Design review of an antibody Fv against a DUF2283 domain-containing protein

The target was a DUF2283 domain-containing protein from Bacillota.

Target sequence: MSARRRKLTLNYDKEHDVMYVSLGAPKPSYCDDDIEGVLIRRSLESNRLSGVTIMDFSRKTKEQLKRIIPFNLDISELYR

Starting Fv, numbered sequentially along each chain: VH: EVQLVESGGGLVQPGGSLRLSCAASGFTDSILNMHWVRQAPGKGLEWVAKITGRGSWIYYADSVKGRFTISADTSKNTAYLQMNSLRAEDTAVYYCSRKGWDEDSSALAYWGQGTLVTVSS VL: DIQMTQSPSSLSASVGDRVTITCRASQDIYKVLAWYQQKPGKAPKLLIYSASTLQSGVPSRFSGSRSGTDFTLTISSLQPEDFATYYCQQLLGFTSLTFGQGTKVEIK

Predicted complex (target, then binder):
């Protein structure tokens, strides 16, 4: 059974140029993988995908992020 | 569907080298998350190495660090394990394996059938 | 490194028996644990991921559970095709994806 798309929670740390993207509310998570500065996070509670952490966010292109991020995301949402 | 096919196993003398290949097919993305797992005759499973991303994130078990090198060619959907300075204790069936790349997969869901490496005088 | 201590090393059981296999992690690994089945001469097959989630196509007689650092694989009614070796694996770390030593299930 496919899950409903969870609402994104975005938090941009301007000082360090890091975008935190969470599927739903942020939860305690671990990093499962690091792909070109995009950290793939999984929830400690459920081991489900919980979001991504995008390092050097201002230097990533929309095309890079579309290729890397392992879930269906409207990339334009990250640039508001 | 998804398939993983290992090749390159064989008989080699101690101190020798072999290169194993793992050809992947049926994946819809170019993200690598490939593992090598070995099993000595009559023994359990031992994780050996992994390569993730587009080949930029590489990790090894301590038992092979410095002797084995994992690499990938994303244009061929193929991962490699270069094994140097081989020892008798490296004798095993070598499996390649991959995690799923989706919300619900967090374990080694895809396995090849293995290739035998025998290190013997 | 995180050690996985699996028990028993082997067991014998009859068709229809309830079989329980355990793994203990040397530190907290949350739910980041998988169970695999391996038959002689074949590659391992994923049964359970995230401690308790059944992989697609795996019979419902297989189940997994967690209590702290103790993990259990249960076969509710053993079948002849379940004659195999079972492994747990922790997948929490980057550099150590440790397997238990395995449990061989033999039919009486």
């Amino acid at each position: 059974m496919s899950a409903r798309r969870r609402k994104l929670t975005l938090n941009y740390d301007k000082e360090h140029d890091v975008m935190y993207v969470s599927l739903g509310a942020p939860k305690p998570s671990y990093c499962d993988d690091d792909i070109e500065g995009v950290l793939i996070r999984r929830s400690l509670e459920s081991n489900r995908l919980s979001g991504v952490t995008i390092m050097d966010f201002s230097r990533k292109t929309k095309e890079q992020l579309k290729r890397i991020i392992p879930f269906n995301l409207d990339i334009s949402e990250l640039y508001r | 569907e998804v398939q993983l096919v290992e090749s390159g196993g064989g008989l080699v003398q101690p101190g020798g080298s072999l290169r194993l290949s793992c050809a992947a097919s049926g994946f819809t993305d170019s993200i690598l998350n490939m593992h090598w797992v070995r099993q000595a005759p009559g023994k359990g499973l031992e994780w050996v190495a992994k390569i993730t991303g587009r080949g930029s994130w590489i990790y090894y078990a301590d038992s092979v660090k410095g002797r084995f090198t994992i690499s990938a060619d994303t244009s061929k959907n193929t991962a490699y394990l270069q094994m140097n300075s081989l020892r008798a204790e490296d004798t095993a069936v070598y499996y390649c394996s991959r995690k799923g790349w989706d919300e619900d997969s967090s374990a080694l869901a895809y396995w090849g059938q293995g290739t035998l490496v025998t290190v013997s005088s | 490194d995180i050690q996985m201590t699996q028990s028993p090393s082997s067991l014998s059981a009859s068709v229809g028996d309830r079989v329980t296999i355990t793994c203990r992690a040397s530190q907290d690994i949350y739910k980041v644990l998988a169970w695999y089945q391996q038959k002689p001469g074949k590659a391992p097959k994923l049964l359970i991921y995230s401690a308790s989630t059944l992989q697609s196509g795996v019979p419902s007689r297989f189940s997994g559970s967690r209590s702290g650092t103790d993990f259990t694989l249960t076969i509710s009614s053993l079948q002849p095709e379940d004659f195999a070796t079972y492994y747990c694996q922790q997948l929490l770390g980057f550099t150590s994806l440790t397997f238990g030593q395995g449990t061989k299930v033999e039919i009486k």

All structures and binding outcomes here came from computational prediction, and none was measured experimentally.

The first mutant, VL Ser50Arg in CDR-L2, was predicted to bind far worse than the starting design. The serine had rested against the target's Asn47 and hydrogen-bonded to it. The arginine mutant could not be placed reliably, so its contacts were unknown, but a long, charged side chain may not have fitted where a small hydroxyl had.

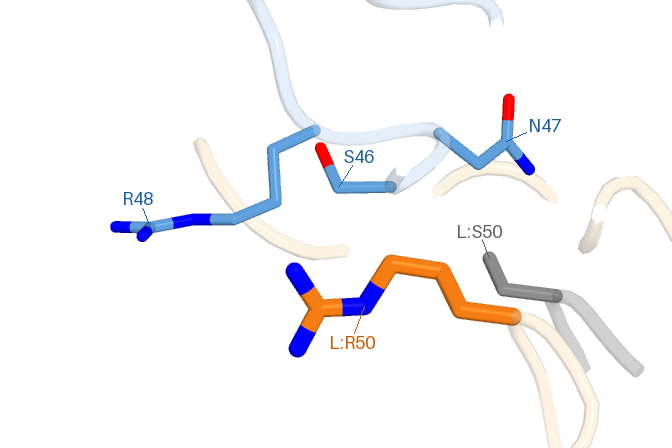
VL Ser50Arg near target Ser46, Asn47 and Arg48, with the old side chain gray, the new one orange and target residues blue. The close-ups each come from a single predicted structure, whose polar contacts are dashed; some don't hold up in repeat predictions, and the text doesn't count them.

VH Trp101Tyr and VH Ser105Gly, made together in CDR-H3, were predicted to be advantageous. The tryptophan had lain against target Ile35, Ile40 and Pro70. Tyrosine kept a ring on this hydrophobic patch, reached Phe71 and hydrogen-bonded to Asp33, which also gained a salt bridge from VH Lys99. Glycine preserved the serine's backbone hydrogen bond to target Arg42. This comparison could not divide the credit between the mutations, and the double mutant became the incumbent.

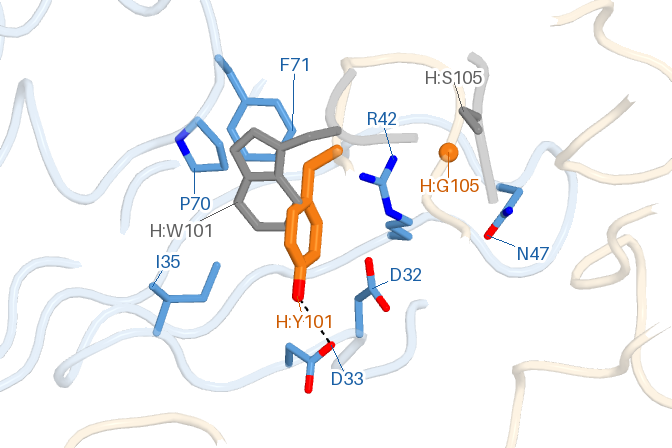
VH Trp101Tyr and Ser105Gly with target Asp33, Ile35, Arg42, Pro70 and Phe71.

VH Ile31Val in CDR-H1 was predicted to be tolerated, with no clear gain. Isoleucine had touched target Ile35 and Pro70, whereas the shorter valine made no lasting contact, suggesting that this part of the hydrophobic contact was dispensable. The incumbent stayed.

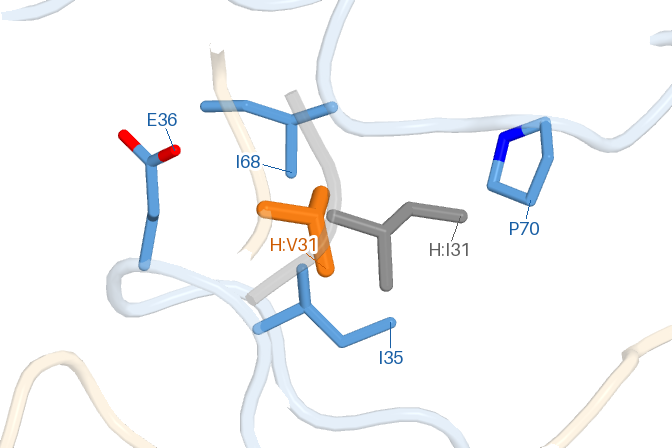
VH Ile31Val beside target Ile35 and Pro70.

The predicted effect of VH Thr52Val with VH Asp102Glu was neutral, and neither was kept. In CDR-H2, valine traded the threonine's hydrogen bond to the backbone of target Asp34 for nonpolar contact with Ile35. In CDR-H3, glutamate held target Arg42 through its backbone, as aspartate had. The salt bridge from VH Asp104 to target Arg48 disappeared while VH Glu103 gained contact with that arginine, so gains and losses may have cancelled.

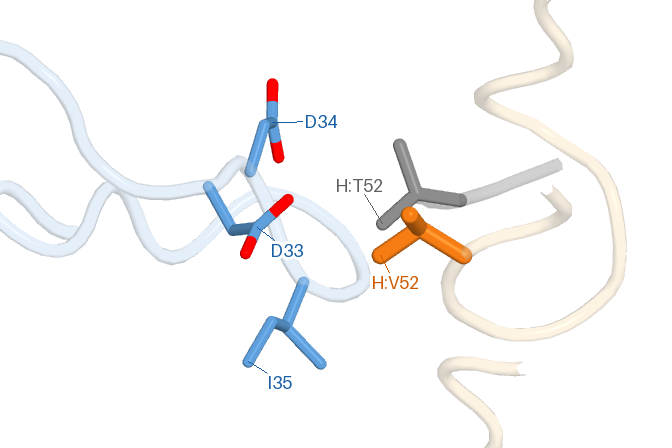
VH Thr52Val next to target Asp33, Asp34 and Ile35.

A mutant combining VH Asp104Ala and VL Ser50Asn was predicted to bind much worse than the incumbent. Alanine gave up the CDR-H3 salt bridge to target Arg48 and only grazed Arg42 and Asn47. The new asparagine retained the serine's contacts with target Asn47, although VL Lys31 came away from Ser46. The missing negative charge was a plausible cause, but the extra bulk at VL position 50 could also have contributed.

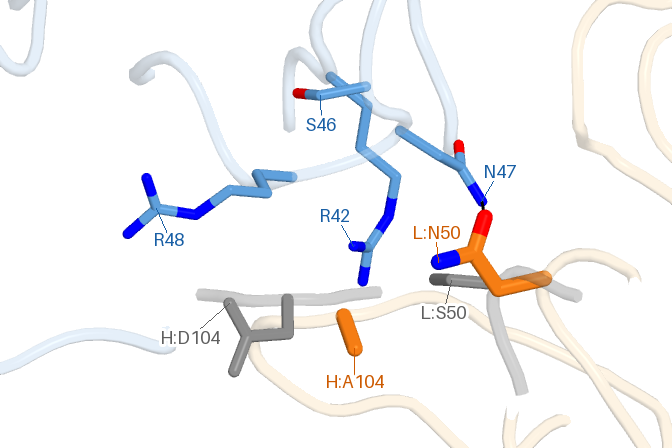
VH Asp104Ala and VL Ser50Asn with target Arg42, Ser46, Asn47 and Arg48.

VL Val32Ile in CDR-L1 left predicted binding about the same and was not adopted. Both side chains leaned on the target's Tyr30, but in the mutant VL Leu92 lost touch with that ring. The added carbon apparently redistributed the contact without improving it.

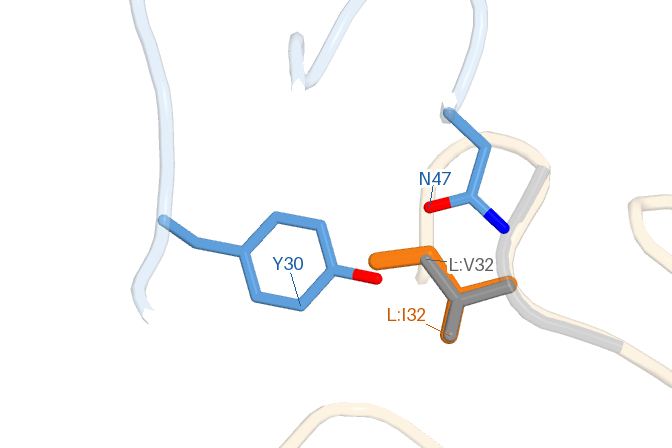
VL Val32Ile near target Tyr30 and Asn47.

With VH Leu108Phe in CDR-H3, the Fv was predicted to bind better. Neither residue made sustained contact with the target, and the only contact change was that VH Ile31 left target Pro70, so the contacts did not explain the gain. The larger ring may have supported the loop from within the antibody. This mutant became the incumbent, carrying VH Tyr101 and Gly105 with it.

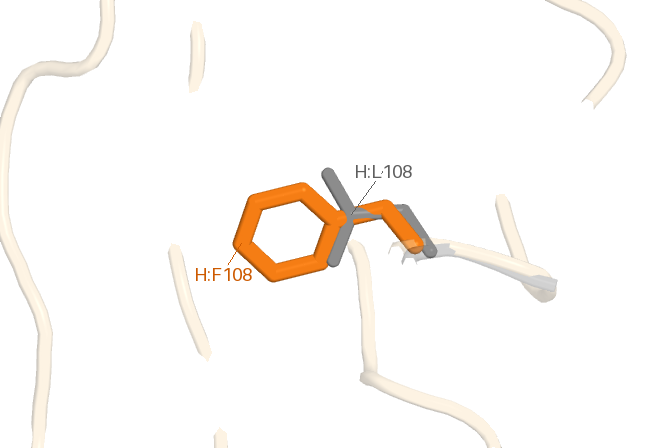
VH Leu108Phe, with no target residue close enough to be drawn.

Pairing VH Asp29Ser with VL Leu92Phe was predicted to be severely damaging. The CDR-H1 position merely brushed target Arg67 before and after, and the CDR-L3 phenylalanine met target Tyr30 as leucine had. Elsewhere, VL Phe94 gained contact with target Cys31, but VH Ser30 lost its hydrogen bond to Glu36 and VL Ser50 fitted less closely against Asn47. Either removing an acid near an arginine or crowding the target's tyrosine might have shifted the fit, and the two could not be separated.

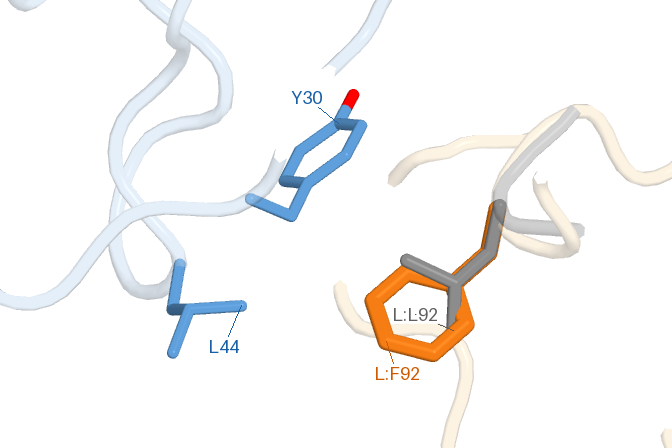
VL Leu92Phe beside target Tyr30 and Leu44.

The reversion VH Gly105Ser had a strongly negative predicted effect. The backbone hydrogen bond to target Arg42 survived, but VH Ser30 no longer bonded to Glu36, and VH Arg54 came close to the like-charged Arg67. As a lone mutation, this showed that glycine mattered in the incumbent, perhaps because it allowed a loop shape or close approach that a side chain hindered.

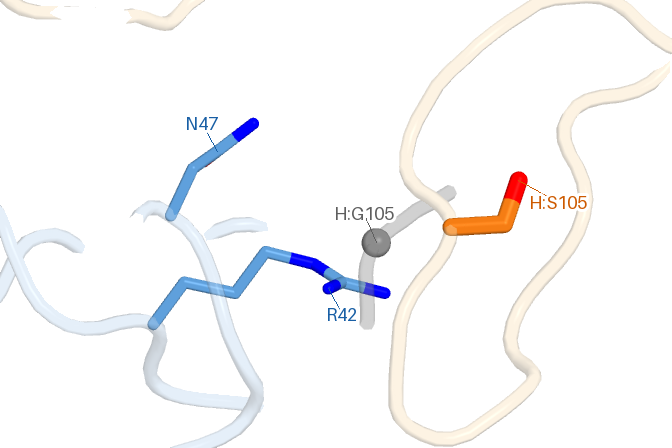
VH Gly105Ser with target Arg42 and Asn47.

VH Asp104Gln was predicted to bind far worse. Aspartate had formed a salt bridge with target Arg48, and the glutamine mutant gave no trustworthy binding arrangement from which to read contacts. Glutamine is polar but longer and uncharged. Taken with the earlier alanine, the result suggested that this basic part of the target called for a carboxylate.

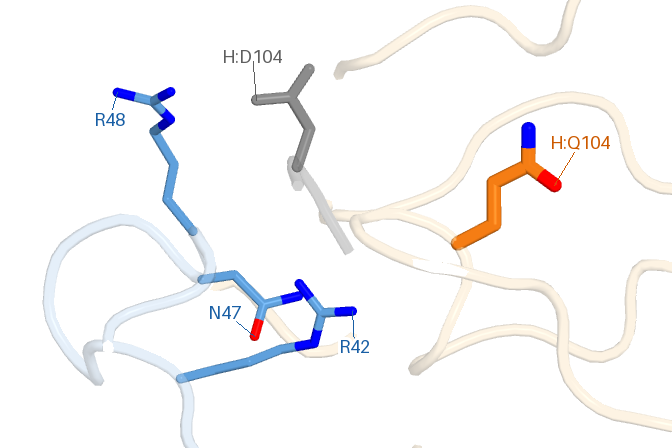
VH Asp104Gln, laid onto the incumbent's pose, near target Arg42, Asn47 and Arg48.

For VH Ser30Ala together with VH Gly105Leu, the predicted effect was heavily negative. Alanine lacked the hydroxyl that had bonded to target Glu36 and made no persistent contact. Leucine kept the backbone bond to target Arg42, but VH Tyr101 slipped off Phe71 and VH Arg54 again approached Arg67. A new salt bridge from VH Lys50 to target Asp33 did not compensate. The outcome was consistent with a need for glycine at VH position 105, though the alanine may have shared the blame.

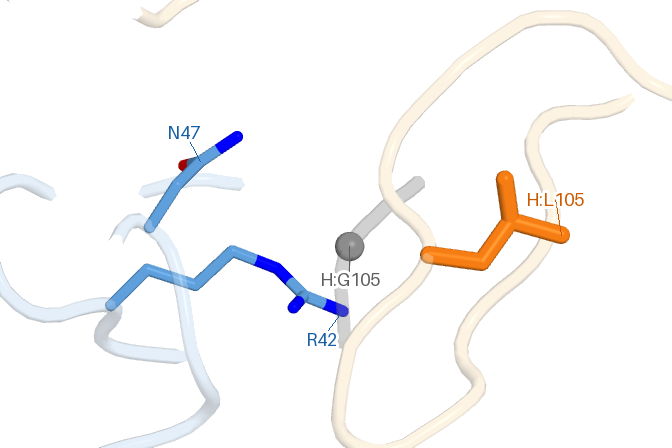
VH Gly105Leu alongside target Arg42 and Asn47.

VH Ser106Met in CDR-H3 was predicted to be damaging. Serine had hydrogen-bonded to target Asp32, whereas methionine spread across Tyr30, Asp32 and Arg42 without that bond. Broader contact was probably a poor exchange when it put a nonpolar side chain against charged groups and deprived the aspartate of a partner.

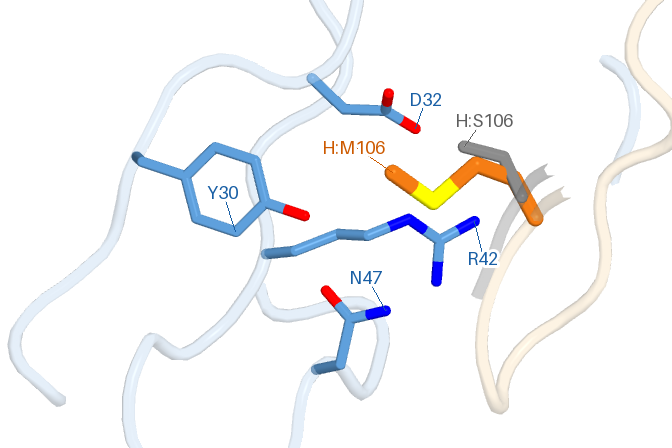
VH Ser106Met among target Tyr30, Asp32, Arg42 and Asn47.

VH Ser30Thr was predicted to be tolerated but did not displace the incumbent. Serine had both touched and hydrogen-bonded to target Glu36, and threonine kept a link to it through a backbone hydrogen bond. That seemed sufficient at this position.

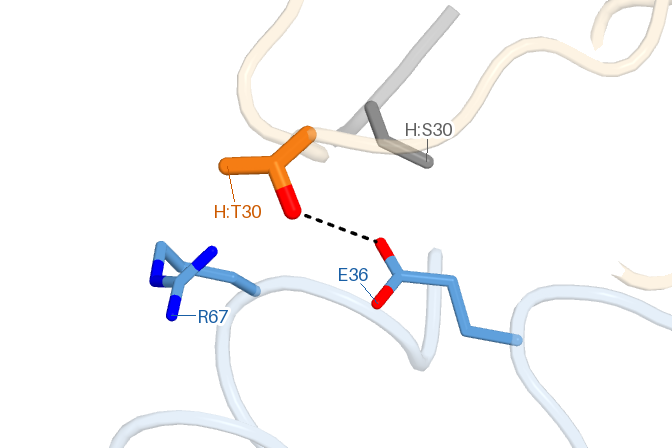
VH Ser30Thr near target Glu36 and Arg67.

The VL Ser50Asp mutant was predicted to bind worse. Aspartate still hydrogen-bonded to target Asn47 but lost the serine's snug fit against it, and new contacts from VL Lys31 to Ser46 and Asn47 did not make up the difference. Since mutants with positive, neutral and negative replacements here all fell behind, small size probably mattered more than charge, although asparagine was never tried alone.

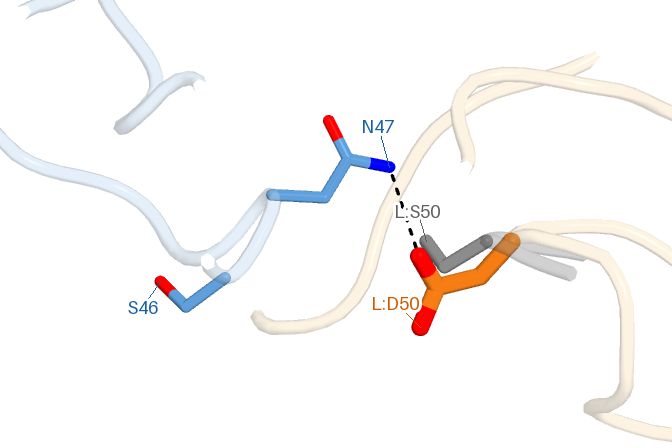
VL Ser50Asp beside target Ser46 and Asn47.

Reverting the aromatic residue with VH Tyr101Trp had a negative predicted effect. Tryptophan still covered target Ile35, Ile40 and Pro70, but lost the hydrogen bond to Asp33 and the contact with Phe71. VH Ser30 also lost its bond to Glu36. Tyrosine thus helped in its own right, likely because its ring and hydroxyl suited a hydrophobic patch with an acidic edge.

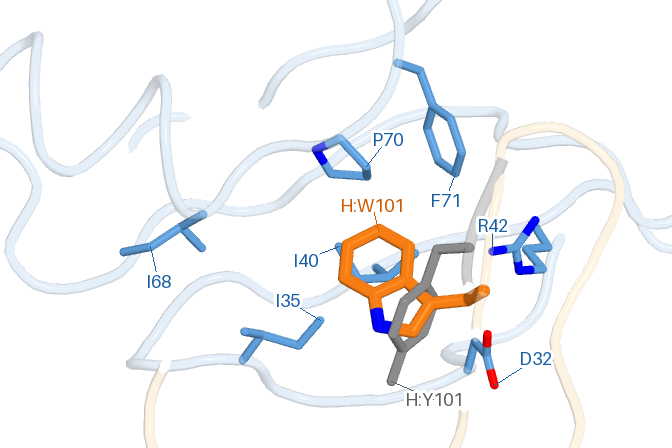
VH Tyr101Trp with target Ile35, Ile40, Pro70 and Phe71.

The best design overall carried VH Trp101Tyr, Ser105Gly and Leu108Phe, with VL unchanged. It was predicted to bind far better than the starting Fv, with a confidently modelled interface.

Final sequence: VH: EVQLVESGGGLVQPGGSLRLSCAASGFTDSILNMHWVRQAPGKGLEWVAKITGRGSWIYYADSVKGRFTISADTSKNTAYLQMNSLRAEDTAVYYCSRKGYDEDGSAFAYWGQGTLVTVSS VL: DIQMTQSPSSLSASVGDRVTITCRASQDIYKVLAWYQQKPGKAPKLLIYSASTLQSGVPSRFSGSRSGTDFTLTISSLQPEDFATYYCQQLLGFTSLTFGQGTKVEIK

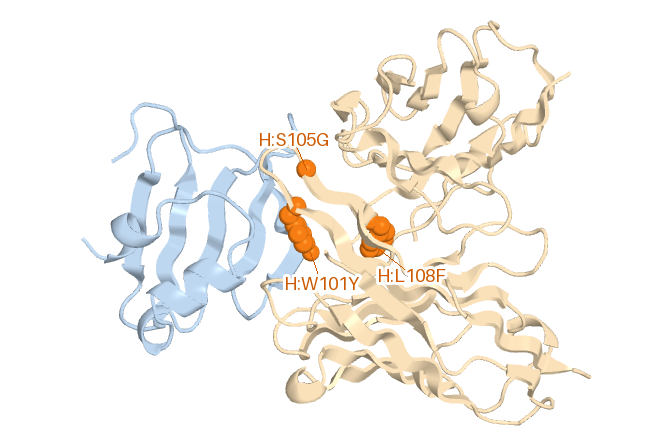
The final complex, with the target pale blue, the binder pale orange and side chains that differ from the start shown as orange spheres.

The predictions favored an interface built around CDR-H3. The target's patch of Ile35, Ile40, Pro70 and Phe71 was best served by tyrosine at VH 101, which also bonded to Asp33. Target Asp32 and Asp33 paired with VH Lys99, and Asp32 with the small hydroxyl of VH Ser106. Target Arg48 took acids at VH 103 and 104, while Arg42 was held by the backbone of VH 102 and 105, with glycine preferred at the latter. Phenylalanine was favored at VH 108 despite having no steady target contact. Around this core, the predictions favored serine at VL 50 for target Asn47, serine or threonine at VH 30 for Glu36, and aliphatic side chains at VL 32 and 92 for Tyr30, the last on weaker evidence. They argued against neutralizing VH Asp104, adding a side chain at VH 105, enlarging VL Ser50, or trading the hydrogen bonds of VH Tyr101 and Ser106 for nonpolar bulk.